# Antibody Fv design against co-chaperone protein HscB homolog

The target is the co-chaperone protein HscB homolog from Gammaproteobacteria.

Target sequence: MSVDLNSNFFELFSLPAGFEIDNSALSESYRVLQREFHPDRFANADSTSRRQAMQMSAHINEAFETLKNPLLLSRYLLELQGISMNQETDTTSDAGFLMQQMEFREQMDDVENQPDPLEAADQLRDAVQSENASLLQQFRSEYEQNNYDAARQTWLKLQFYDRLLEQLSLLEARLEDELLN

Starting Fv, numbered sequentially along each chain: VH: DVQLQESGPSLVKPSQTLSLTCSVTGDSFSSGYWSWIRKFPGNRLEYMGYVYSNGTTRYNPSLKSRISITRDTSKNQYYLDLNSVTTEDTATYYCANKSLEYWGQGTLVTVSA VL: DIVLTQSPATLSVTPGNSVSLSCRASQSVDKLLHWYQQKSHESPRLLIKAAIILESGIPSRFSGSGSGTDFTLSINSVETEDFGMYFCQQHDGGLRTFGGGTKLEIK

Backbone model:
Amino acid sequence: MSVDLNSNFFELFSLPAGFEIDNSALSESYRVLQREFHPDRFANADSTSRRQAMQMSAHINEAFETLKNPLLLSRYLLELQGISMNQETDTTSDAGFLMQQMEFREQMDDVENQPDPLEAADQLRDAVQSENASLLQQFRSEYEQNNYDAARQTWLKLQFYDRLLEQLSLLEARLEDELLN
Amino acid sequence: DVQLQESGPSLVKPSQTLSLTCSVTGDSFSSGYWSWIRKFPGNRLEYMGYVYSNGTTRYNPSLKSRISITRDTSKNQYYLDLNSVTTEDTATYYCANKSLEYWGQGTLVTVSA
Amino acid sequence: DIVLTQSPATLSVTPGNSVSLSCRASQSVDKLLHWYQQKSHESPRLLIKAAIILESGIPSRFSGSGSGTDFTLSINSVETEDFGMYFCQQHDGGLRTFGGGTKLEIK
């Protein structure tokens, strides 16, 4: 079934808008749509049709990645409410939060100095994920109360955890590689 | 409150080893890591490396063949050894805590024939 | 390898005027940039943590701003006690690095 580029991402996958994403339904709808716009189905089409199919396939990929990722989903929900999400200068000024982030980064630096670095990394990951989950719940509460200014401020903080979790995954991979060698 | 104090010679000849001691008071040596930093005559700061409380170390790659940082937990001290010095190692040397919040007073070491 | 570039190298100012000191990182450090002051014959003194957090005991005429790669230390109404060296320092994994410094001197 063809969908247009003006559909929002929830409409594209025939999903209800919101925070609760049925990941099985999302994955199934994604698989069906990607097969519909596969290049092989347009091999004999004119150049305009092939270009439109490639645009739709890229759009479907963007929508899937957005709805699958809680950080991107939260940003997208704010954008649907007309909230400007300008990222160039956009960051938190919450001093208490920034102090906590410094403390997590120092704990990450100390991981490889611990007696069991992989266990220390696991414990740090659990602490970081717990704080991230709490912040996502705060975002959801603020968004559902139509407090979009507060929700936007909470979203800025979520970005720090996303980067921290990425850095922690890289550290864990390096530590596991050192143990195998 | 944490207090740090550097001690050691103020003059070292080229090709010799520069050896300094940092004495720590007011905080347990049992946690965290302790750093050496130096300031060159042109006001450039260089982070040299650290020793962690369990004895593991990390060094600035530019120094790694010449630097050794060690500790003595019974004396609450840690040490800098910099081998094969040249006049380019003339600097004020500081010890500092992990967060670089507490610094010693600094000791000027001149490397001169 | 994160390089911090401070500008200007020297800044001459008449007491009472305001100044801004720049620090640029070769790649993003988020807000994990710190500012130090070093007066003649003294050890470095932490002024500002995480780009914006004023350290306890530091006068409110000091402030910090920026994120990512561009950071600024501002001194509103410079006093004679403020002359000296100013360094930025980053803390994004591994070893800490310092900027080259800005010398603040009387005009």

Nothing here is measured: all structures and effects on binding are computed predictions.

## CDR-H3 and CDR-L1

Step 1 pairs VH Lys98Phe in CDR-H3 with VL Leu32Tyr in CDR-L1, and predicted binding deteriorates sharply. In the starting design, VH Lys98 lies against target Glu106 and forms a salt bridge with target Asp110, while VL Leu32 rests on target Arg105. The variant cannot be placed reliably, so its contacts are unknown. Losing a charge beside acidic residues may matter, but neither substitution can be singled out. The starting design remains the template, the best design so far and the basis for the next step.

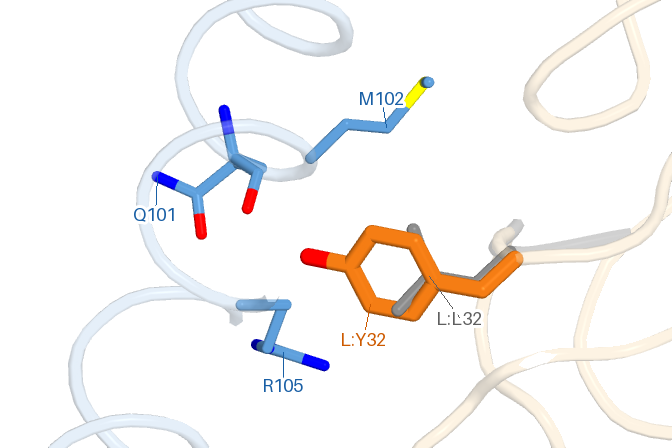
VL Leu32Tyr overlaid on the earlier pose, with the old side chain gray, the new one orange, and target Gln101, Met102 and Arg105 blue. Here and below, any dashes link polar atoms that lie close in one sampled model; only those that persist from model to model count as bonds in the text.

Step 2 makes VH Lys98Arg and, in CDR-L1, VL Lys31Met, and modelled binding moves upward relative to the template. VH Arg98 keeps the salt bridge to target Asp110 and adds both a salt bridge and a backbone hydrogen bond to target Glu106, plausibly because its broad guanidinium group spans the two acids. VL Met31 stays on target Leu98 and exchanges target Thr91 for Gln101 and Phe160, a largely nonpolar setting that should suit methionine. Some VL packing elsewhere on target Met102 and Thr91 is lost. Both substitutions are carried forward.

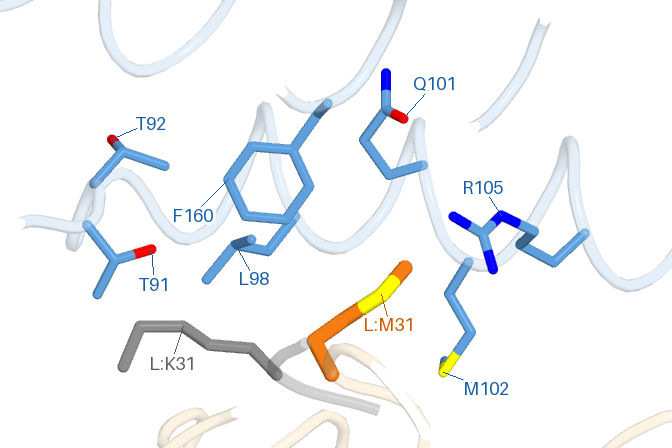
VL Lys31Met among target Thr91, Leu98, Gln101 and Phe160.

In step 3, predicted binding by the variant with VH Ser99Arg in CDR-H3 and VL Leu32Met surpasses that of the template. VH Ser99 has no lasting contact, whereas arginine reaches target Glu106 and pairs with its charge. VL Met32 keeps leucine's contact with target Arg105 and extends to target Met102, and neighboring VL residues regain target Thr91. The added charge and the flexible nonpolar side chain may both help. Both enter the template.

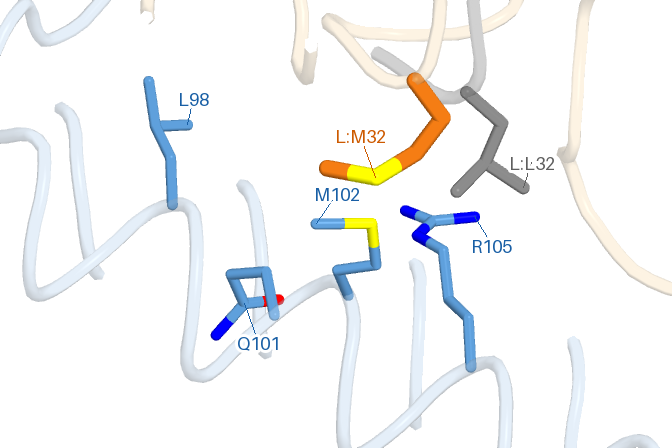
VL Leu32Met beside target Leu98, Gln101, Met102 and Arg105.

In step 4, placing VH Arg98Tyr and VH Arg99Asn in CDR-H3 is predicted to disfavor binding strongly. VH Tyr98 lies against target Glu106 and Asp109 and hydrogen-bonds to the latter, while VH Asn99 only grazes target Glu106. The loop's salt bridges are gone, and new hydrogen bonds from VH Tyr33 to target Asp110 and Asn113 do not make up the difference. This acidic patch probably needs some positive charge opposite it. The template keeps both arginines.

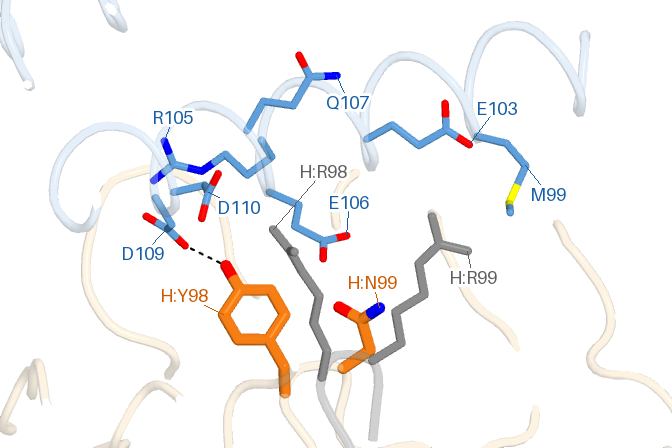
VH Arg98Tyr and VH Arg99Asn facing target Glu106, Asp109 and Asp110.

## CDR-H2 and the first loop of each chain

For step 5, the model suggests that VH Gly32Asn in CDR-H1 and VH Arg58Lys in CDR-H2 leave affinity about where it was. Glycine makes no regular contact, and the asparagine merely brushes target Asp110. VH Lys58 forms a salt bridge with target Glu112, as arginine does, so the charge pairing survives. Extra VL packing on target Gln101 and Met102 brings no evident benefit, and the template is unchanged.

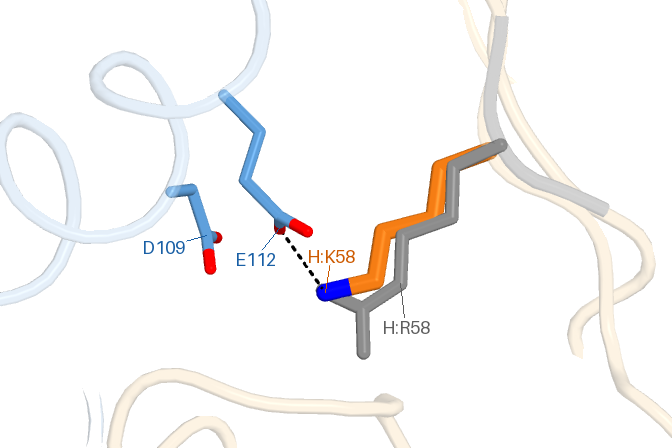
VH Arg58Lys near target Asp109 and Glu112.

Step 6 combines VH Asn54Ser in CDR-H2 with VL Met32Gln, and computed binding deteriorates. The shorter serine loses asparagine's hydrogen bond to the backbone of target Asn113. VL Gln32 holds on to target Arg105 but not Met102, perhaps because an amide is a poorer partner for that nonpolar side chain. The hydrogen bond from VH Thr56 to target Asn113 and the salt bridge from VH Arg58 to target Glu112 also disappear. Neither substitution is kept.

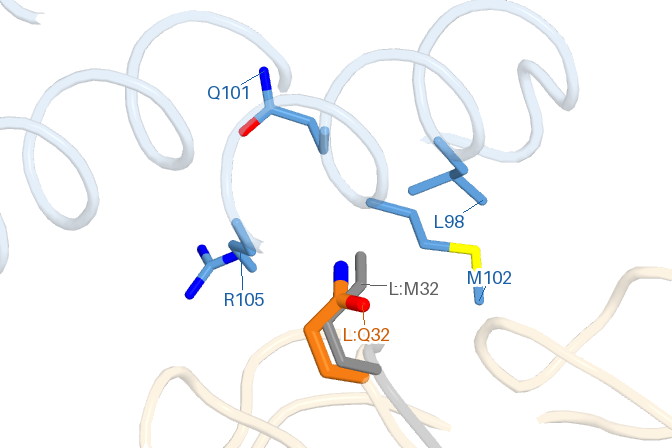
VL Met32Gln with target Leu98, Gln101, Met102 and Arg105.

Step 7 introduces VH Tyr33Phe in CDR-H1 and VH Tyr52Arg in CDR-H2; per the model, binding moves neither up nor down appreciably. VH residue 33 is only loosely in touch with target Asp110, with or without its hydroxyl. VH Tyr52 sits against target Asp110 and Asn113 and hydrogen-bonds to target Gln114, whereas arginine makes only glancing contact. Added VL packing on target Leu98, Gln101 and Met102 might offset that loss, but the contacts do not clearly explain the result. The template stands.

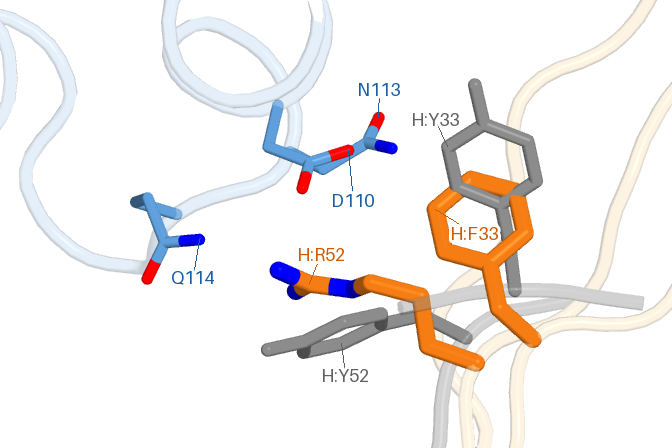
VH Tyr52Arg and VH Tyr33Phe near target Asp110, Asn113 and Gln114, with the old binder overlaid on the new pose.

## CDR-L3 and its neighboring loops

In step 8, predicted binding by the variant with VL Met32Tyr and, in CDR-L3, VL Gly94Asn trails that of the template. The tyrosine adds target Gln101 to methionine's contacts with target Met102 and Arg105, but nearby VL Asp30 loses its salt bridge to that arginine. The backbone of VL Gly94 hydrogen-bonds to target Asp109, while asparagine holds no stable contact. Glycine may permit a loop shape that other residues adopt less easily. The pair is dropped.

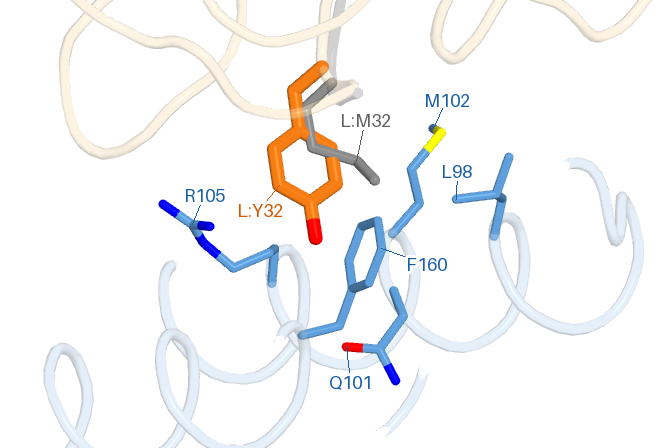
VL Met32Tyr among target Gln101, Met102, Arg105 and Phe160.

In step 9, VH Arg98Phe together with VL Gly93Tyr in CDR-L3 has a roughly neutral influence on predicted binding. VH Phe98 rests against target Glu106 and Asp109 but gives up arginine's salt bridges. VL Gly93 scarcely reaches target Asp109, whereas tyrosine settles on target Met108 and Gln167. This packing, along with new hydrogen bonds from VH Tyr33, may balance the lost charge. Unlike in steps 1 and 4, VH Arg99 is also present to face the acidic patch. Neither substitution is adopted.

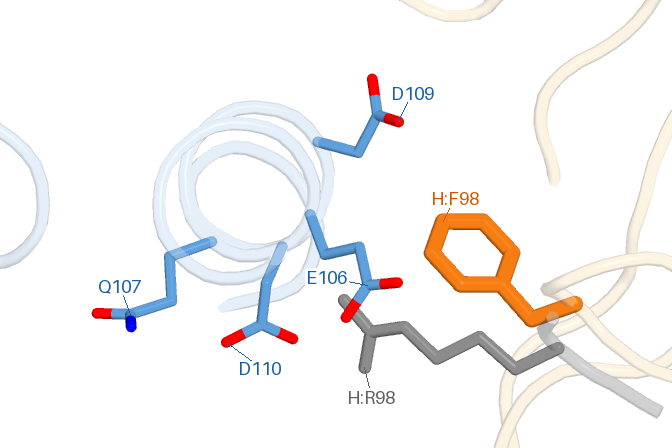
VH Arg98Phe opposite target Glu106, Gln107, Asp109 and Asp110.

For step 10, the model suggests that VL Met32Ala and, in CDR-L3, VL His91Lys leave affinity far lower than before. In the template, VL Met32 covers target Met102 and Arg105, and VL His91 lightly contacts target Arg105, Glu106 and Asp109. No dependable arrangement of the complex emerges for the variant, so any explanation is tentative. Alanine could leave a gap, and lysine could bring positive charge too near target Arg105. The template is retained.

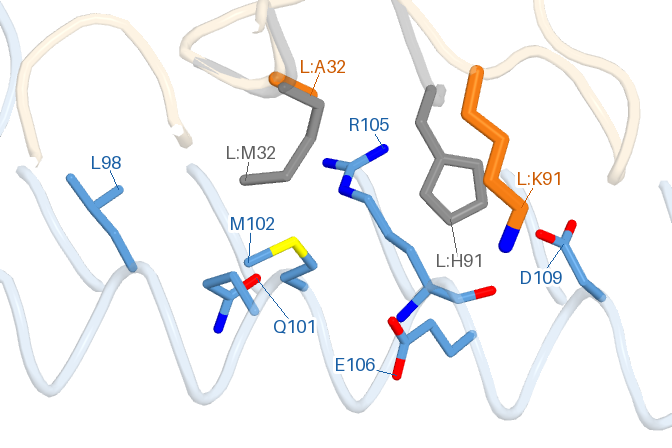
VL His91Lys and VL Met32Ala overlaid on the earlier pose, near target Met102, Arg105, Glu106 and Asp109.

## CDR-L2, CDR-H2 and CDR-L3

Step 11 makes VL Ala50Phe and VL Ile52Thr, both in CDR-L2, and modelled binding deteriorates. Alanine just reaches target Leu98, while phenylalanine spreads over target Leu98, Met99 and Met102. The smaller, more polar threonine, however, loses isoleucine's hold on target Ser93 and Leu98. VL Lys49 also leaves target Met99, and VH Tyr50 and VH Thr56 lose their hydrogen bonds to target Asn113. The cost could come from the missing isoleucine or from the ring shifting the Fv. Both substitutions are set aside.

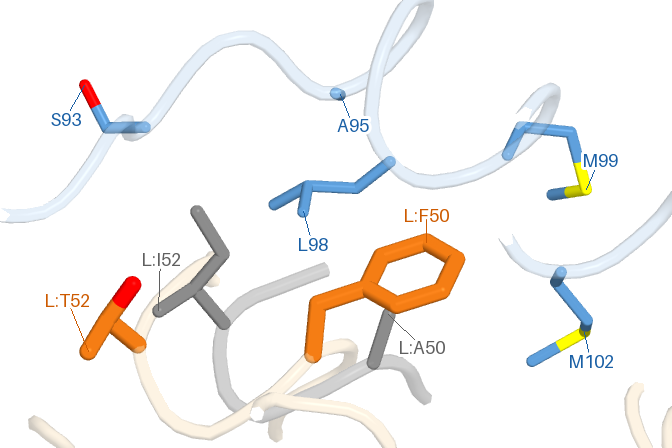
VL Ala50Phe and VL Ile52Thr beside target Ser93, Leu98, Met99 and Met102.

Step 12 pairs VH Asn54Asp with VL Gly94Tyr; per the model, binding moves downward relative to the template. Aspartate lacks asparagine's amide donor, which probably explains why the hydrogen bond to the backbone of target Asn113 disappears. VL Tyr94 loses glycine's backbone hydrogen bond to target Asp109, echoing step 8. VH Thr56 also loses its bond to target Asn113, and new contacts from VH Tyr33 do not compensate. The template stays as it is.

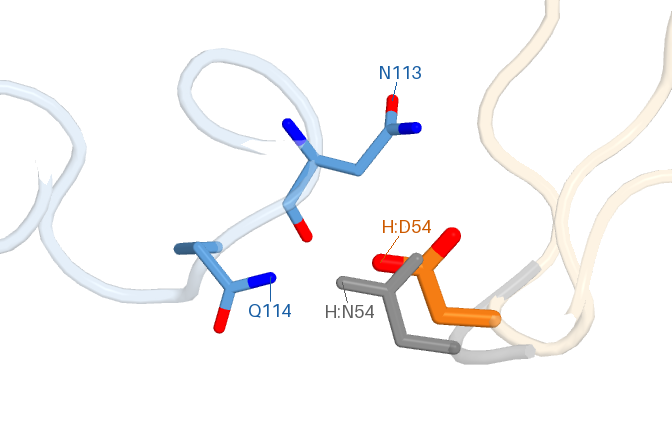
VH Asn54Asp next to target Asn113 and Gln114.

In step 13, predicted binding by the variant with VH Thr57Ala in CDR-H2 and VL Gly93Phe surpasses that of the template. VH residue 57 makes no persistent contact in either form. Where glycine only skims target Asp109, VL Phe93 nestles among target Arg105, Met108, Arg163, Leu164 and Gln167. Their nonpolar groups and aliphatic stems should suit an aromatic ring, making it the likelier contributor, although the substitutions are not tested separately. Meanwhile, VH Thr56 trades its hydrogen bond to target Asn113 for packing, and VH Arg58 trades its salt bridge to target Glu112 for packing and a backbone hydrogen bond. Both substitutions join the template.

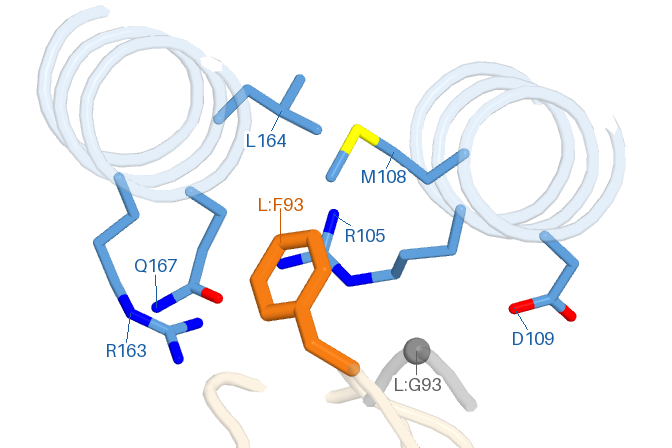
VL Gly93Phe among target Arg105, Met108, Arg163, Leu164 and Gln167.

In step 14, VH Thr56Asn and VH Arg58Lys within CDR-H2 have an essentially neutral influence on computed binding. Asparagine keeps threonine's packing on target Asn113 and adds a hydrogen bond to its backbone. Lysine replaces arginine's packing and hydrogen bond at target Glu112 with a salt bridge, but comes close to the like charge of target Arg174. The gains and costs may cancel, and the template is unchanged.

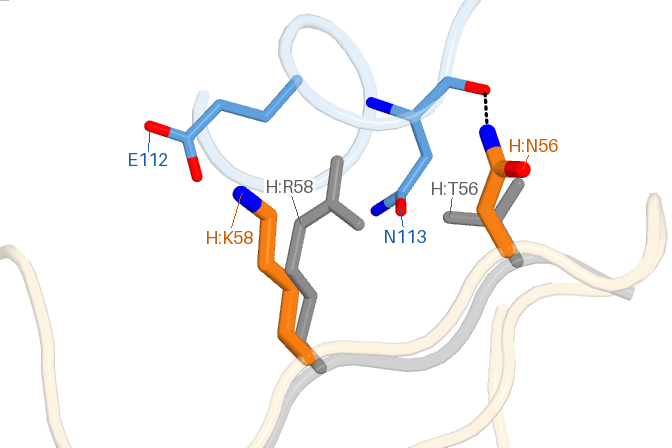
VH Arg58Lys and VH Thr56Asn facing target Glu112 and Asn113.

For step 15, the model suggests that VH Ser53Glu and VH Arg58Lys, both in CDR-H2, leave affinity about where it was. Neither serine nor glutamate at VH position 53 engages the target consistently. VH Lys58 again swaps arginine's contacts for a salt bridge with target Glu112, which suggests that either basic residue serves. The pair is not carried forward.

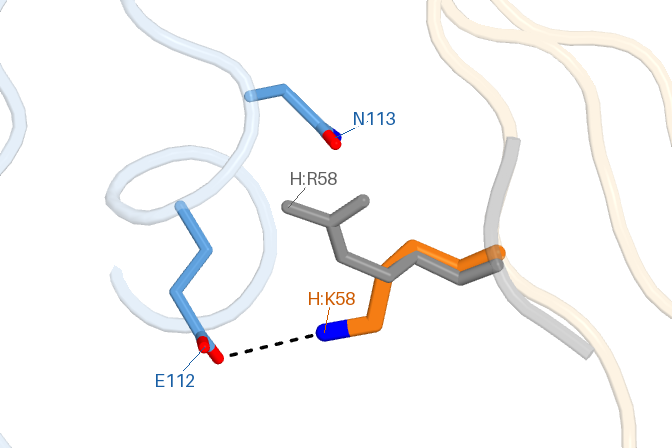
VH Arg58Lys beside target Glu112 and Asn113.

## The whole interface

The best design overall is the template from step 13, which is predicted to bind far better than the start and has a confidently modelled interface. It carries Thr57Ala, Lys98Arg and Ser99Arg in VH, and Lys31Met, Leu32Met and Gly93Phe in VL.

Final Fv: VH: DVQLQESGPSLVKPSQTLSLTCSVTGDSFSSGYWSWIRKFPGNRLEYMGYVYSNGTARYNPSLKSRISITRDTSKNQYYLDLNSVTTEDTATYYCANRRLEYWGQGTLVTVSA VL: DIVLTQSPATLSVTPGNSVSLSCRASQSVDMMLHWYQQKSHESPRLLIKAAIILESGIPSRFSGSGSGTDFTLSINSVETEDFGMYFCQQHDFGLRTFGGGTKLEIK

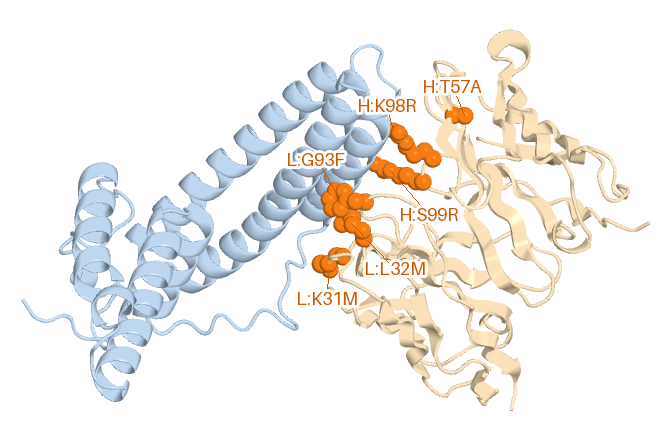
The final complex, with the target pale blue, the binder pale orange and the side chains that differ from the start as orange spheres.

The predictions favor positive charge in CDR-H3, with arginines at VH 98 and 99 facing target Glu106 and Asp110. They favor flexible nonpolar side chains at VL 31 and 32, where methionines cover target Leu98, Met102, Arg105 and Phe160, and a phenylalanine at VL 93 against target Met108, Leu164 and their neighbors. Around these, VL Asp30 and VL Asp92 pair with target Arg105 and Arg163, and VL Ile52 and VL Ile53 cover target Leu98 and Met99. VH Tyr50, Tyr52 and Asn54 supply hydrogen bonds to target Asn113 and Gln114, while VH 58 appears to accept arginine or lysine.

The predictions argue against stripping CDR-H3 of its positive charge, replacing VL Gly94 or VH Asn54, and putting alanine, glutamine or tyrosine at VL 32. Variants with lysine at VL 91, or with phenylalanine at VL 50 and threonine at VL 52, also fare poorly. Because every step changes a pair of residues, each single-position preference is an inference.